# Side-chain replacements in a minibinder against a Neisseria DUF4156 protein

The starting design was a 63-residue minibinder with two helices and a connecting loop, modelled against the strands and neighbouring loops of a DUF4156 domain-containing protein from Neisseria.

Target sequence: MKYTLLTITGAFFLLSACSSHTYIKTGKPEDIAQIKHICIIPNSKSTPATYHQNLAASLSAKGISSETVTLGDSRLYTPECKYNLRYHSTGNTKQIKKIAVLIRTPQYEVRRVKYTIKNSNDTIDQQTDAVVNLLLAH

Starting binder sequence: MSDEELKEELFREVRRPFNLIIEEVYEKTGGFWSDDDDMYLLVQAIFDEQDKLLRRIERIFSQ

Co-folded model of the target and the binder:
Amino acid sequence: MKYTLLTITGAFFLLSACSSHTYIKTGKPEDIAQIKHICIIPNSKSTPATYHQNLAASLSAKGISSETVTLGDSRLYTPECKYNLRYHSTGNTKQIKKIAVLIRTPQYEVRRVKYTIKNSNDTIDQQTDAVVNLLLAH
Amino acid sequence: MSDEELKEELFREVRRPFNLIIEEVYEKTGGFWSDDDDMYLLVQAIFDEQDKLLRRIERIFSQ
Repeated sequence: MKYTLLTITGAFFLLSACSSHTYIKTGKPEDIAQIKHICIIPNSKSTPATYHQNLAASLSAKGISSETVTLGDSRLYTPECKYNLRYHSTGNTKQIKKIAVLIRTPQYEVRRVKYTIKNSNDTIDQQTDAVVNLLLAH
Repeated sequence: MSDEELKEELFREVRRPFNLIIEEVYEKTGGFWSDDDDMYLLVQAIFDEQDKLLRRIERIFSQ
């Protein structure tokens, strides 16, 4: 009788490990709460080609401003772009299927999230909010 | 130009080549969207070498 709670705890841990549609690796979690502005680097190999706009809108809804900065622009190494975002997505303007996002600084990674989206009725904006919530969780 | 402004500019000049190397690693290996832990560790090693150089510059300015 007194050992029943231990088995429930073990099952809860296994359920967390079974979240196989989401992969997260966190380098510097203490930075998350300090992010006020993110420089987004567009990725021409991602689909839809406009996906950086969905990311920017989701960030704005969470009070984080953003700007688009091309790879190689010296602005990426200024204090204003301390936090920059890279992504790789597959999908279309209605839904994404897979997305990987990374927030880092020029000196370290803050967090990576890879998210495989289950076939669902969620819109691209709902899917993007889910990814950004995981990226900014603290 | 103050010592602090010069130090910050020098930090930017160090960061640029290291970050360009990291971008090549991402591009050629599937870097951050891969589950390959060896590629993650390679990127961390490149960051570590950059950090060593930045810390050396900081010590020079702190003398």

The binder's first helix ran past target Tyr77, Arg104 and Arg86. Its loop lay over the strands carrying target His88, Ala100 and Lys114, and its second helix met the target stretch from Pro106 to Glu109. All structures and binding effects here are a computational model's presumably reasonable guesses, not measurements.

## 1. I22Q

I22Q was predicted to destabilize the complex severely relative to the starting design. Binder Ile22, in the first helix, had only grazed target Arg104, yet the glutamine variant could not be placed reliably. So little contact does not explain the loss, though isoleucine may have supported the binder's own hydrophobic packing.

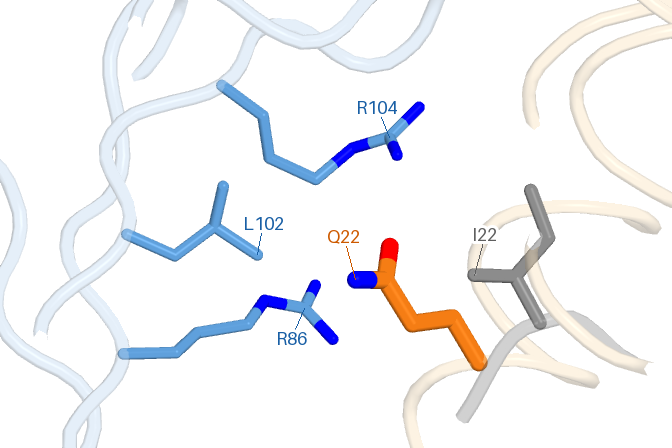
I22Q near target Arg86, Leu102 and Arg104, with the old side chain gray, the new one orange and target residues blue. In every panel, a dashed line is a polar contact in that particular model; the discussion ignores those that don't recur across predictions.

## 2. E23A

With E23A, predicted binding was greatly reduced. Binder Glu23 had rested against target Leu71 and formed salt bridges with target Arg86 and Arg104. Alanine left no dependable binding mode, probably because those arginines lost their acidic partner on the first helix.

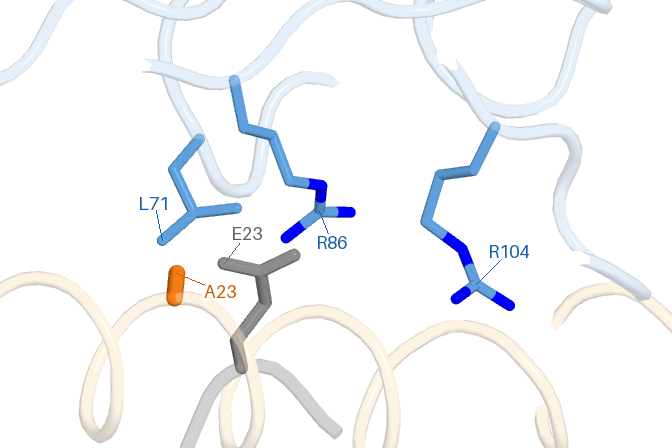
E23A beside target Leu71, Arg86 and Arg104.

## 3. I22P+D51S

The pair I22P+D51S also sharply reduced predicted binding. Binder Ile22 and Asp51 had made only glancing contact with target Arg104 and Gln107, respectively, but the variant's placement was uncertain. Proline interrupts helical hydrogen bonding and is a plausible cause, although neither replacement was tested alone.

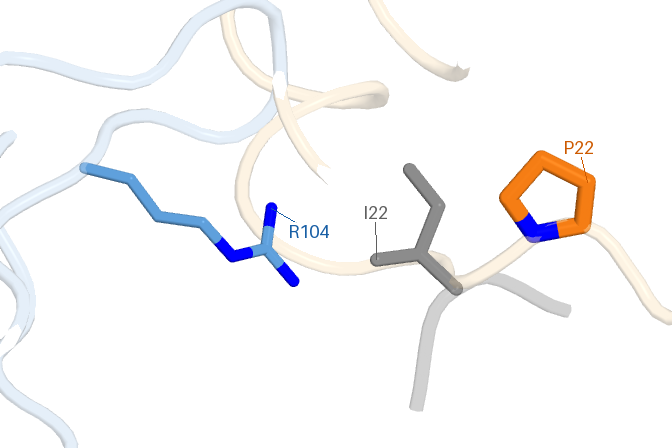
I22P near target Arg104, with the variant laid onto the earlier design's pose.

## 4. W33D

W33D was predicted to stabilize the complex, and this design became the current lead. In the binder loop, Trp33 had leaned on target His88. Asp33 instead hydrogen-bonded to that histidine, touched target Ala100 and made a backbone hydrogen bond to target Lys114. A small acidic residue seemed to fit this polar, basic patch better than a bulky ring.

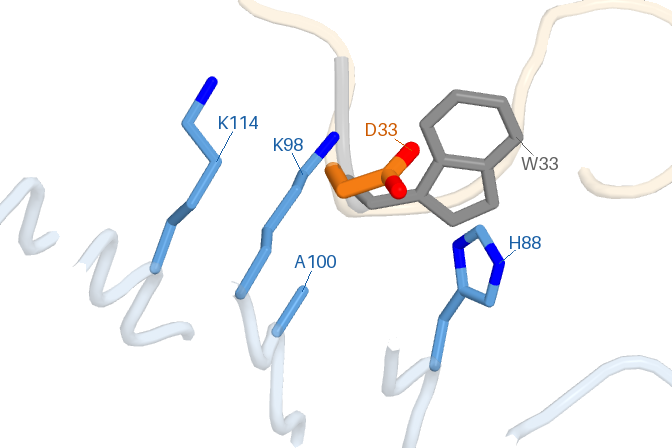
W33D with target His88, Lys98, Ala100 and Lys114.

## 5. Q50V

Adding Q50V to the W33D lead greatly reduced predicted binding. From the second helix, binder Gln50 had hydrogen-bonded to the backbone of target Pro106. Valine's side chain cannot make that bond and is less suited to helices, either of which could explain why no convincing complex emerged.

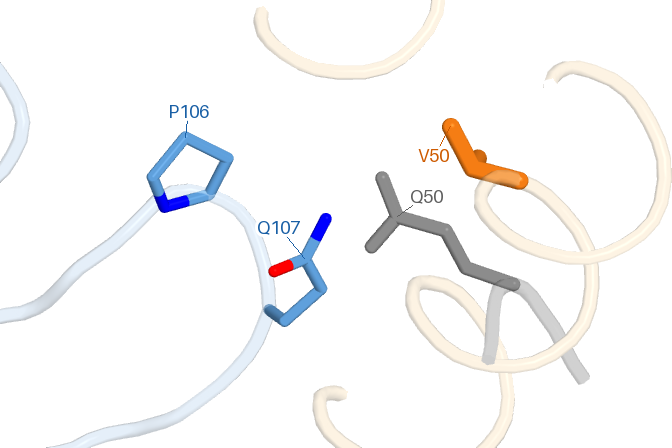
Q50V beside target Pro106 and Gln107.

## 6. N19Y

Predicted binding was reduced by N19Y. Binder Asn19, in the first helix, had nestled against target Tyr77 and Pro106, hydrogen-bonding to Arg104 and the Pro106 backbone. The tyrosine contacted target Ile41, Leu76, Tyr77, Asn84 and Arg104, with a hydrogen bond to Asn84. Its wider reach apparently did not repay the loss of asparagine's bonds.

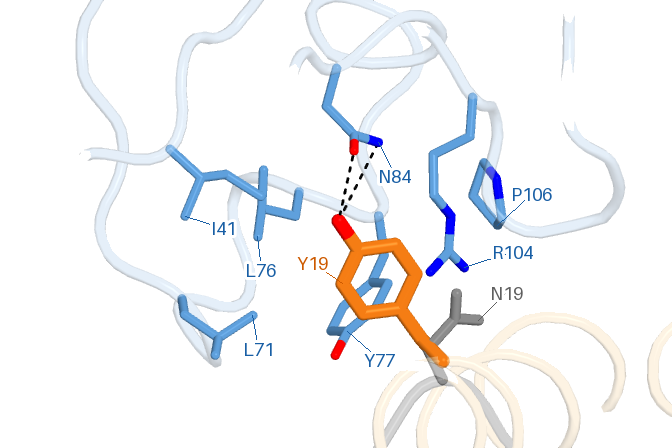
N19Y among target Ile41, Leu71, Leu76, Tyr77, Asn84, Arg104 and Pro106.

## 7. F32R

F32R was predicted to destabilize the complex strongly. Phe32, in the binder loop, had sat among target Arg86, Tyr87, Ala100, Leu102 and Arg112, whereas the arginine variant had no trustworthy placement. A positive charge is probably unwelcome on a hydrophobic patch bordered by arginines.

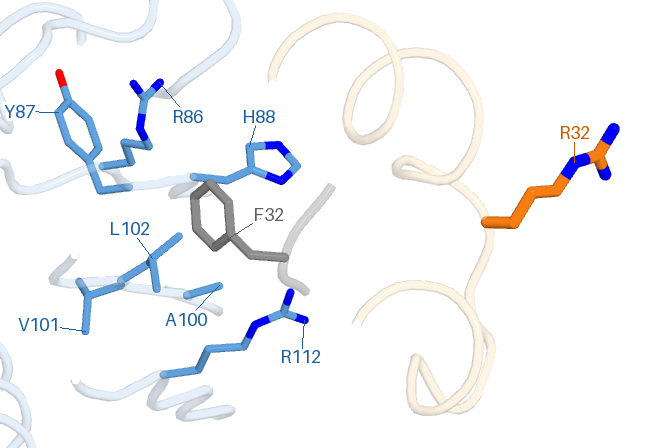
F32R laid onto the earlier design's pose, with target Arg86, Tyr87, His88, Ala100, Val101, Leu102 and Arg112.

## 8. F47S

The F47S design had reduced predicted binding. Binder Phe47, in the second helix, had covered target Gln107, Tyr108 and Glu109, while serine reached only Gln107. The smaller contact surface likely accounted for the decline, though other contacts shifted too, including loss of the salt bridge from binder Glu23 to target Arg104.

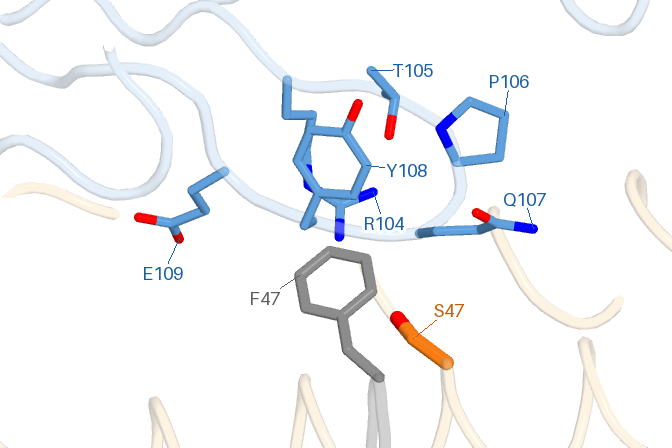
F47S along the target stretch from Arg104 to Glu109.

## 9. D51L

D51L brought a large reduction in predicted binding. Binder Asp51 had no persistent target contact in the current lead, so lost contacts do not explain why the leucine variant could not be positioned with confidence. This part of the second helix may prefer a polar side chain.

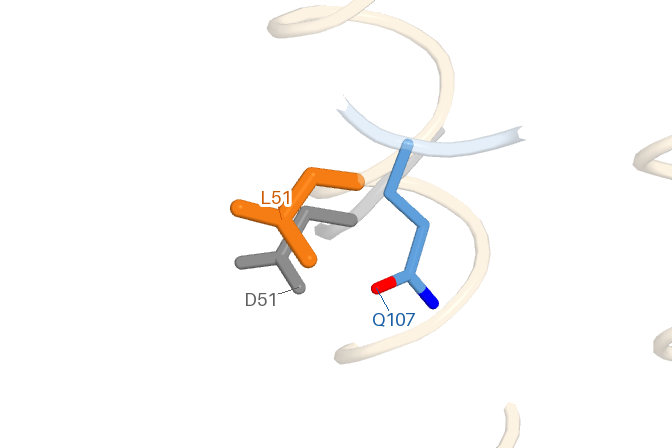
D51L near target Gln107.

## 10. N19H

N19H was predicted to destabilize the complex. Binder His19 contacted target Leu71, Tyr77 and Arg104 and hydrogen-bonded to Tyr77 and Arg104, but lacked asparagine's bond to the target Pro106 backbone. Tyrosine had lost that same bond, suggesting that the compact amide's fit mattered more than additional contacts.

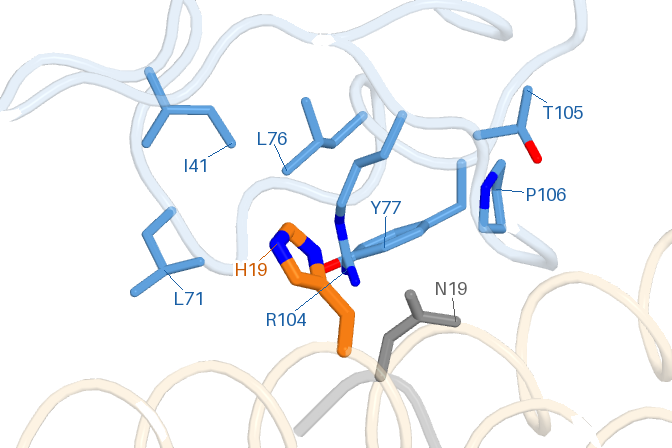
N19H among target Ile41, Leu71, Leu76, Tyr77, Arg104, Thr105 and Pro106.

## 11. E27G+F47L

Predicted binding was greatly reduced with E27G+F47L, and the binder's position became uncertain. Binder Glu27 had formed a salt bridge with target Lys45, and binder Phe47 had lain across target Gln107 to Glu109. Glycine removes the charge and can loosen a helix, while leucine offers less flat surface than phenylalanine. Their contributions could not be separated.

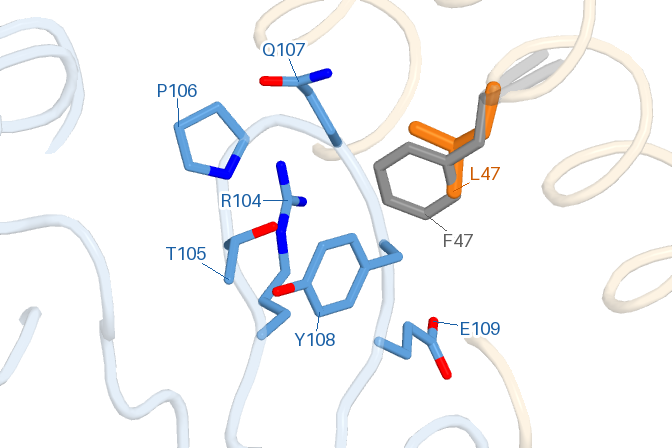
F47L laid onto the earlier design's pose, beside target Arg104 to Glu109.

## 12. F32H

For F32H, the prediction was a severely destabilized complex. Binder Phe32 had covered the patch around target Ala100 and Leu102, and histidine gave no reliable arrangement. Keeping a ring was apparently insufficient when that ring was smaller and more polar.

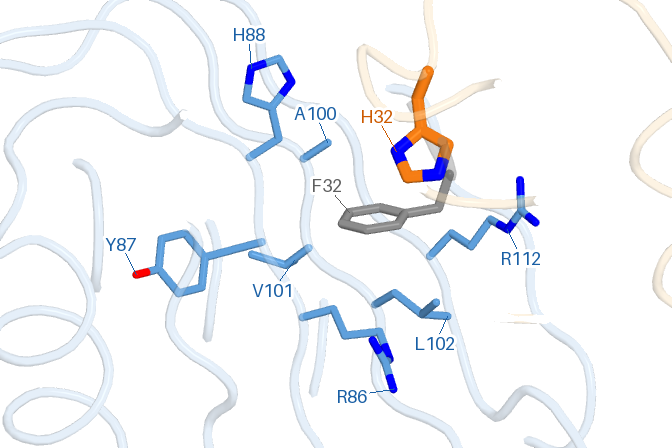
F32H laid onto the earlier design's pose, with target Arg86, Tyr87, His88, Ala100, Val101, Leu102 and Arg112.

## 13. Y26W

Y26W sharply reduced predicted binding. In the current lead, Tyr26 on the binder's first helix touched target Leu102 and hydrogen-bonded to target Glu109. Tryptophan yielded no well-defined complex, perhaps because its larger ring system, lacking the hydroxyl, could not fit the same space.

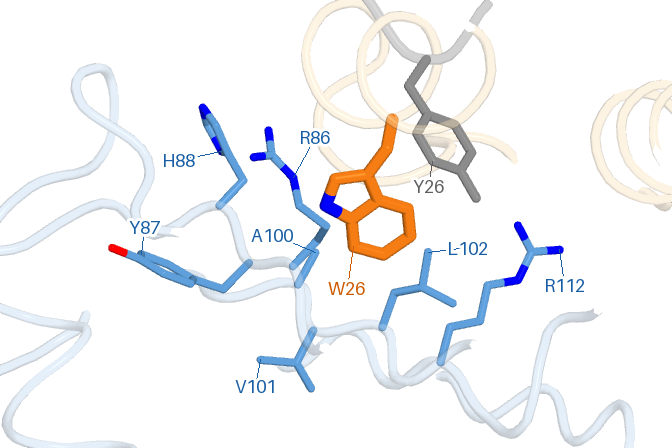
Y26W with target Arg86, Tyr87, His88, Ala100, Val101, Leu102 and Arg112.

## 14. Y26E

Y26E was likewise predicted to destabilize the complex strongly, leaving its geometry unresolved. Glutamate removed the ring that had met target Leu102 and would bring negative charge near target Glu109. Together with the tryptophan result, this suggested a need for tyrosine's particular size and chemistry.

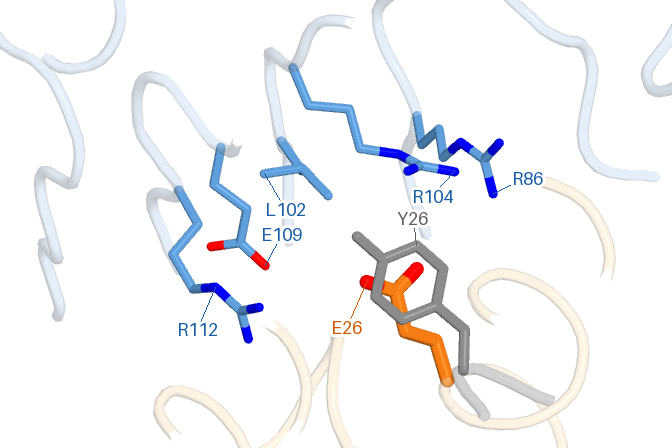
Y26E beside target Arg86, Leu102, Arg104, Glu109 and Arg112.

## 15. I22Q+Q50T

With I22Q+Q50T, predicted binding was heavily reduced and no credible placement emerged. Binder Ile22 had only brushed target Arg104, and threonine is probably too short to reproduce binder Gln50's bond to the target Pro106 backbone. Since I22Q alone had been very damaging in the starting design, this result said little about Q50T itself.

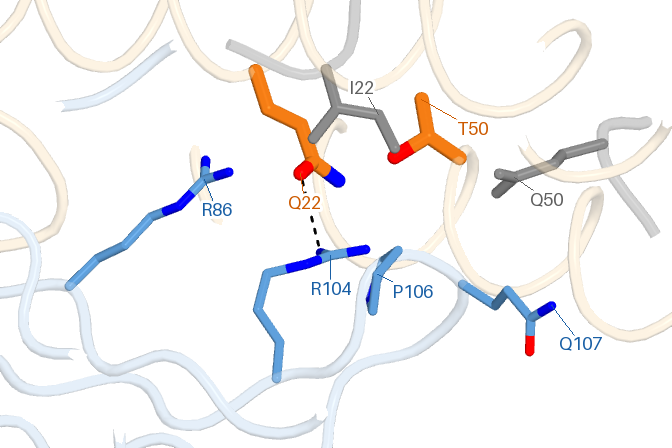
I22Q+Q50T with target Arg86, Arg104, Pro106 and Gln107.

## 16. E23D+L41R

E23D+L41R was predicted to stabilize the complex substantially, and both replacements joined W33D in the current lead. Binder Asp23 kept the contact with target Leu71 and the salt bridge to Arg86, though not the one to Arg104. Binder Tyr26 shifted from target Leu102 and Glu109 to Arg86, and binder Arg12 gained contact with target Tyr77 and Thr78.

Neither leucine nor arginine at binder position 41, in the second helix, touched the target consistently. The shorter acid may have let the first helix settle better, or Arg41 may have helped indirectly, but neither can be credited alone.

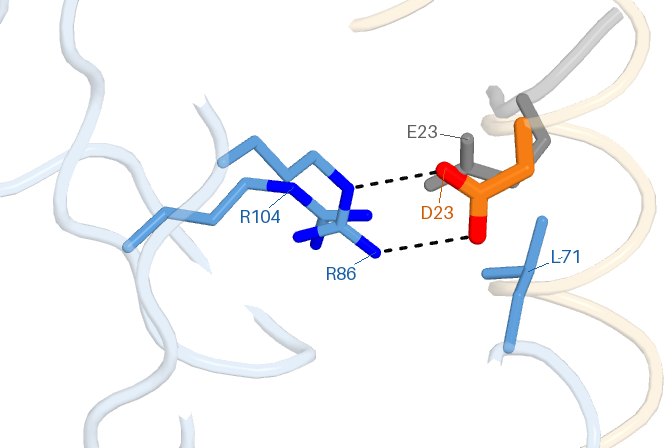
E23D beside target Leu71, Arg86 and Arg104.

## 17. D33F

D33F greatly reduced predicted binding relative to the new lead. Binder Phe33 touched target His88 and Ala100 and kept the backbone bond to Lys114, but lost aspartate's hydrogen bond to His88. Both aromatic residues tried here fared worse than aspartate, consistent with a preference for a small, negatively charged hydrogen-bond acceptor.

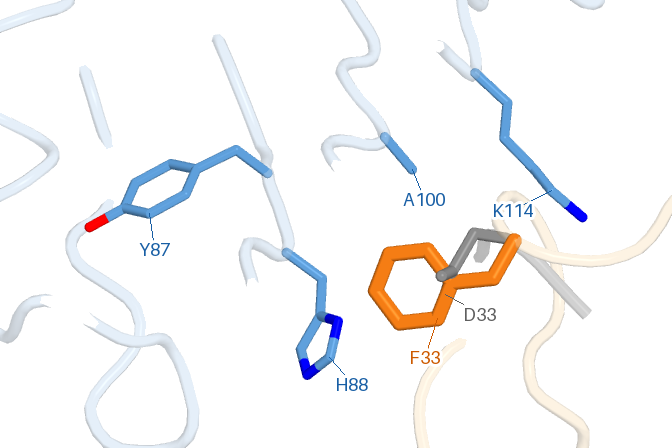
D33F with target Tyr87, His88, Ala100 and Lys114.

## 18. E8K+F32M

The combination E8K+F32M was predicted to destabilize the complex greatly. In the first helix, binder Glu8 had skimmed target Pro79, while lysine made no lasting contact. Binder Met32 retained most of phenylalanine's neighbours, exchanging target Val101 for His88. Losing the rigid ring would fit the earlier results at position 32, although the charge reversal could also have contributed.

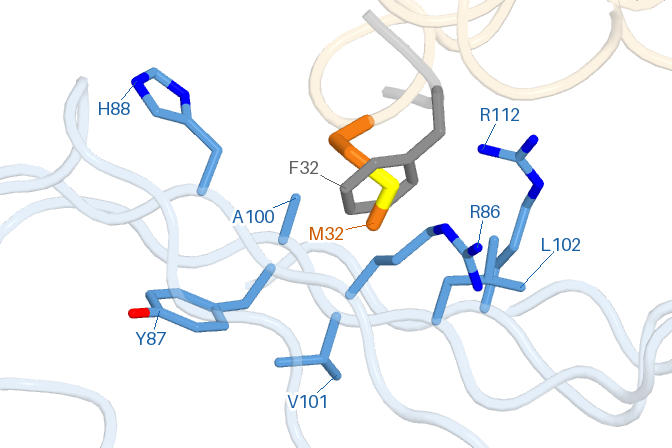
F32M among target Arg86, Tyr87, His88, Ala100, Val101, Leu102 and Arg112.

## 19. D51N

D51N improved predicted binding and was carried forward. In the current lead, binder Asp51 had hydrogen-bonded to target Gln107. Asparagine kept that interaction and added a bond to the Gln107 backbone, plausibly because an amide can donate hydrogen bonds as well as accept them. Binder Arg15 also regained its bond to target Gln107, but that had happened in poorer designs too.

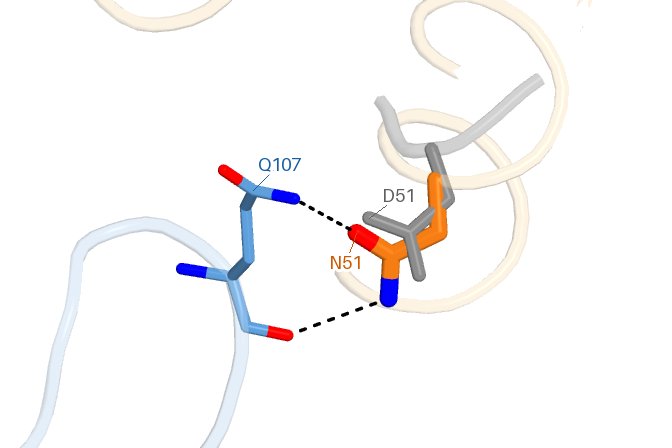
D51N beside target Gln107.

## The resulting design and what the target wants

The best design carried E23D+W33D+L41R+D51N. Its interface was modelled with confidence, and its predicted binding was greatly improved over the start.

Final binder sequence: MSDEELKEELFREVRRPFNLIIDEVYEKTGGFDSDDDDMYRLVQAIFDEQNKLLRRIERIFSQ

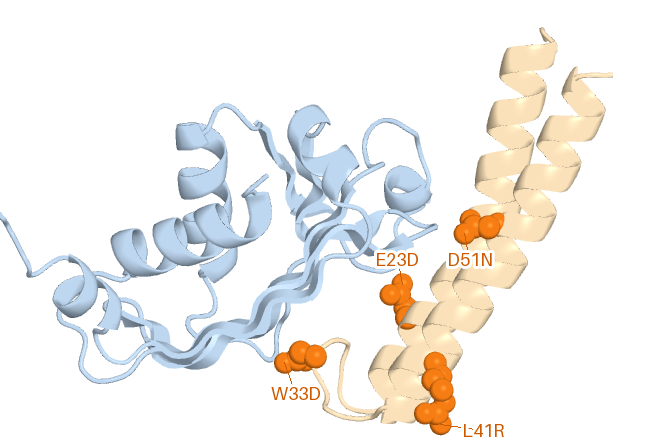
The whole final complex, with the target pale blue, the binder pale orange and side chains that differ from the start as orange spheres.

On the binder's first helix, the predictions favored Asn19 for bonding to target Arg104 and the Pro106 backbone, tyrosine at position 26, and an acid at position 23 facing target Arg86 and Arg104. Binder Asp23, tested only alongside Arg41, bridged to both target arginines in the final model.

In the binder loop, they favored the hydrophobic ring of Phe32 over target Ala100 and Leu102, followed by a small acid at position 33 beside target His88. On the second helix, they favored the broad ring of Phe47 and amides at positions 50 and 51 that could bond to the target backbone at Pro106 and Gln107.

The predictions argued against larger rings at binder positions 19, 26 and 33, an acid at 26, polar or positive residues at 32, alanine at 23, serine at 47, and aliphatic residues at 50 or 51. They also favored keeping binder Ile22, a reminder that a residue with little target contact is not necessarily free to change.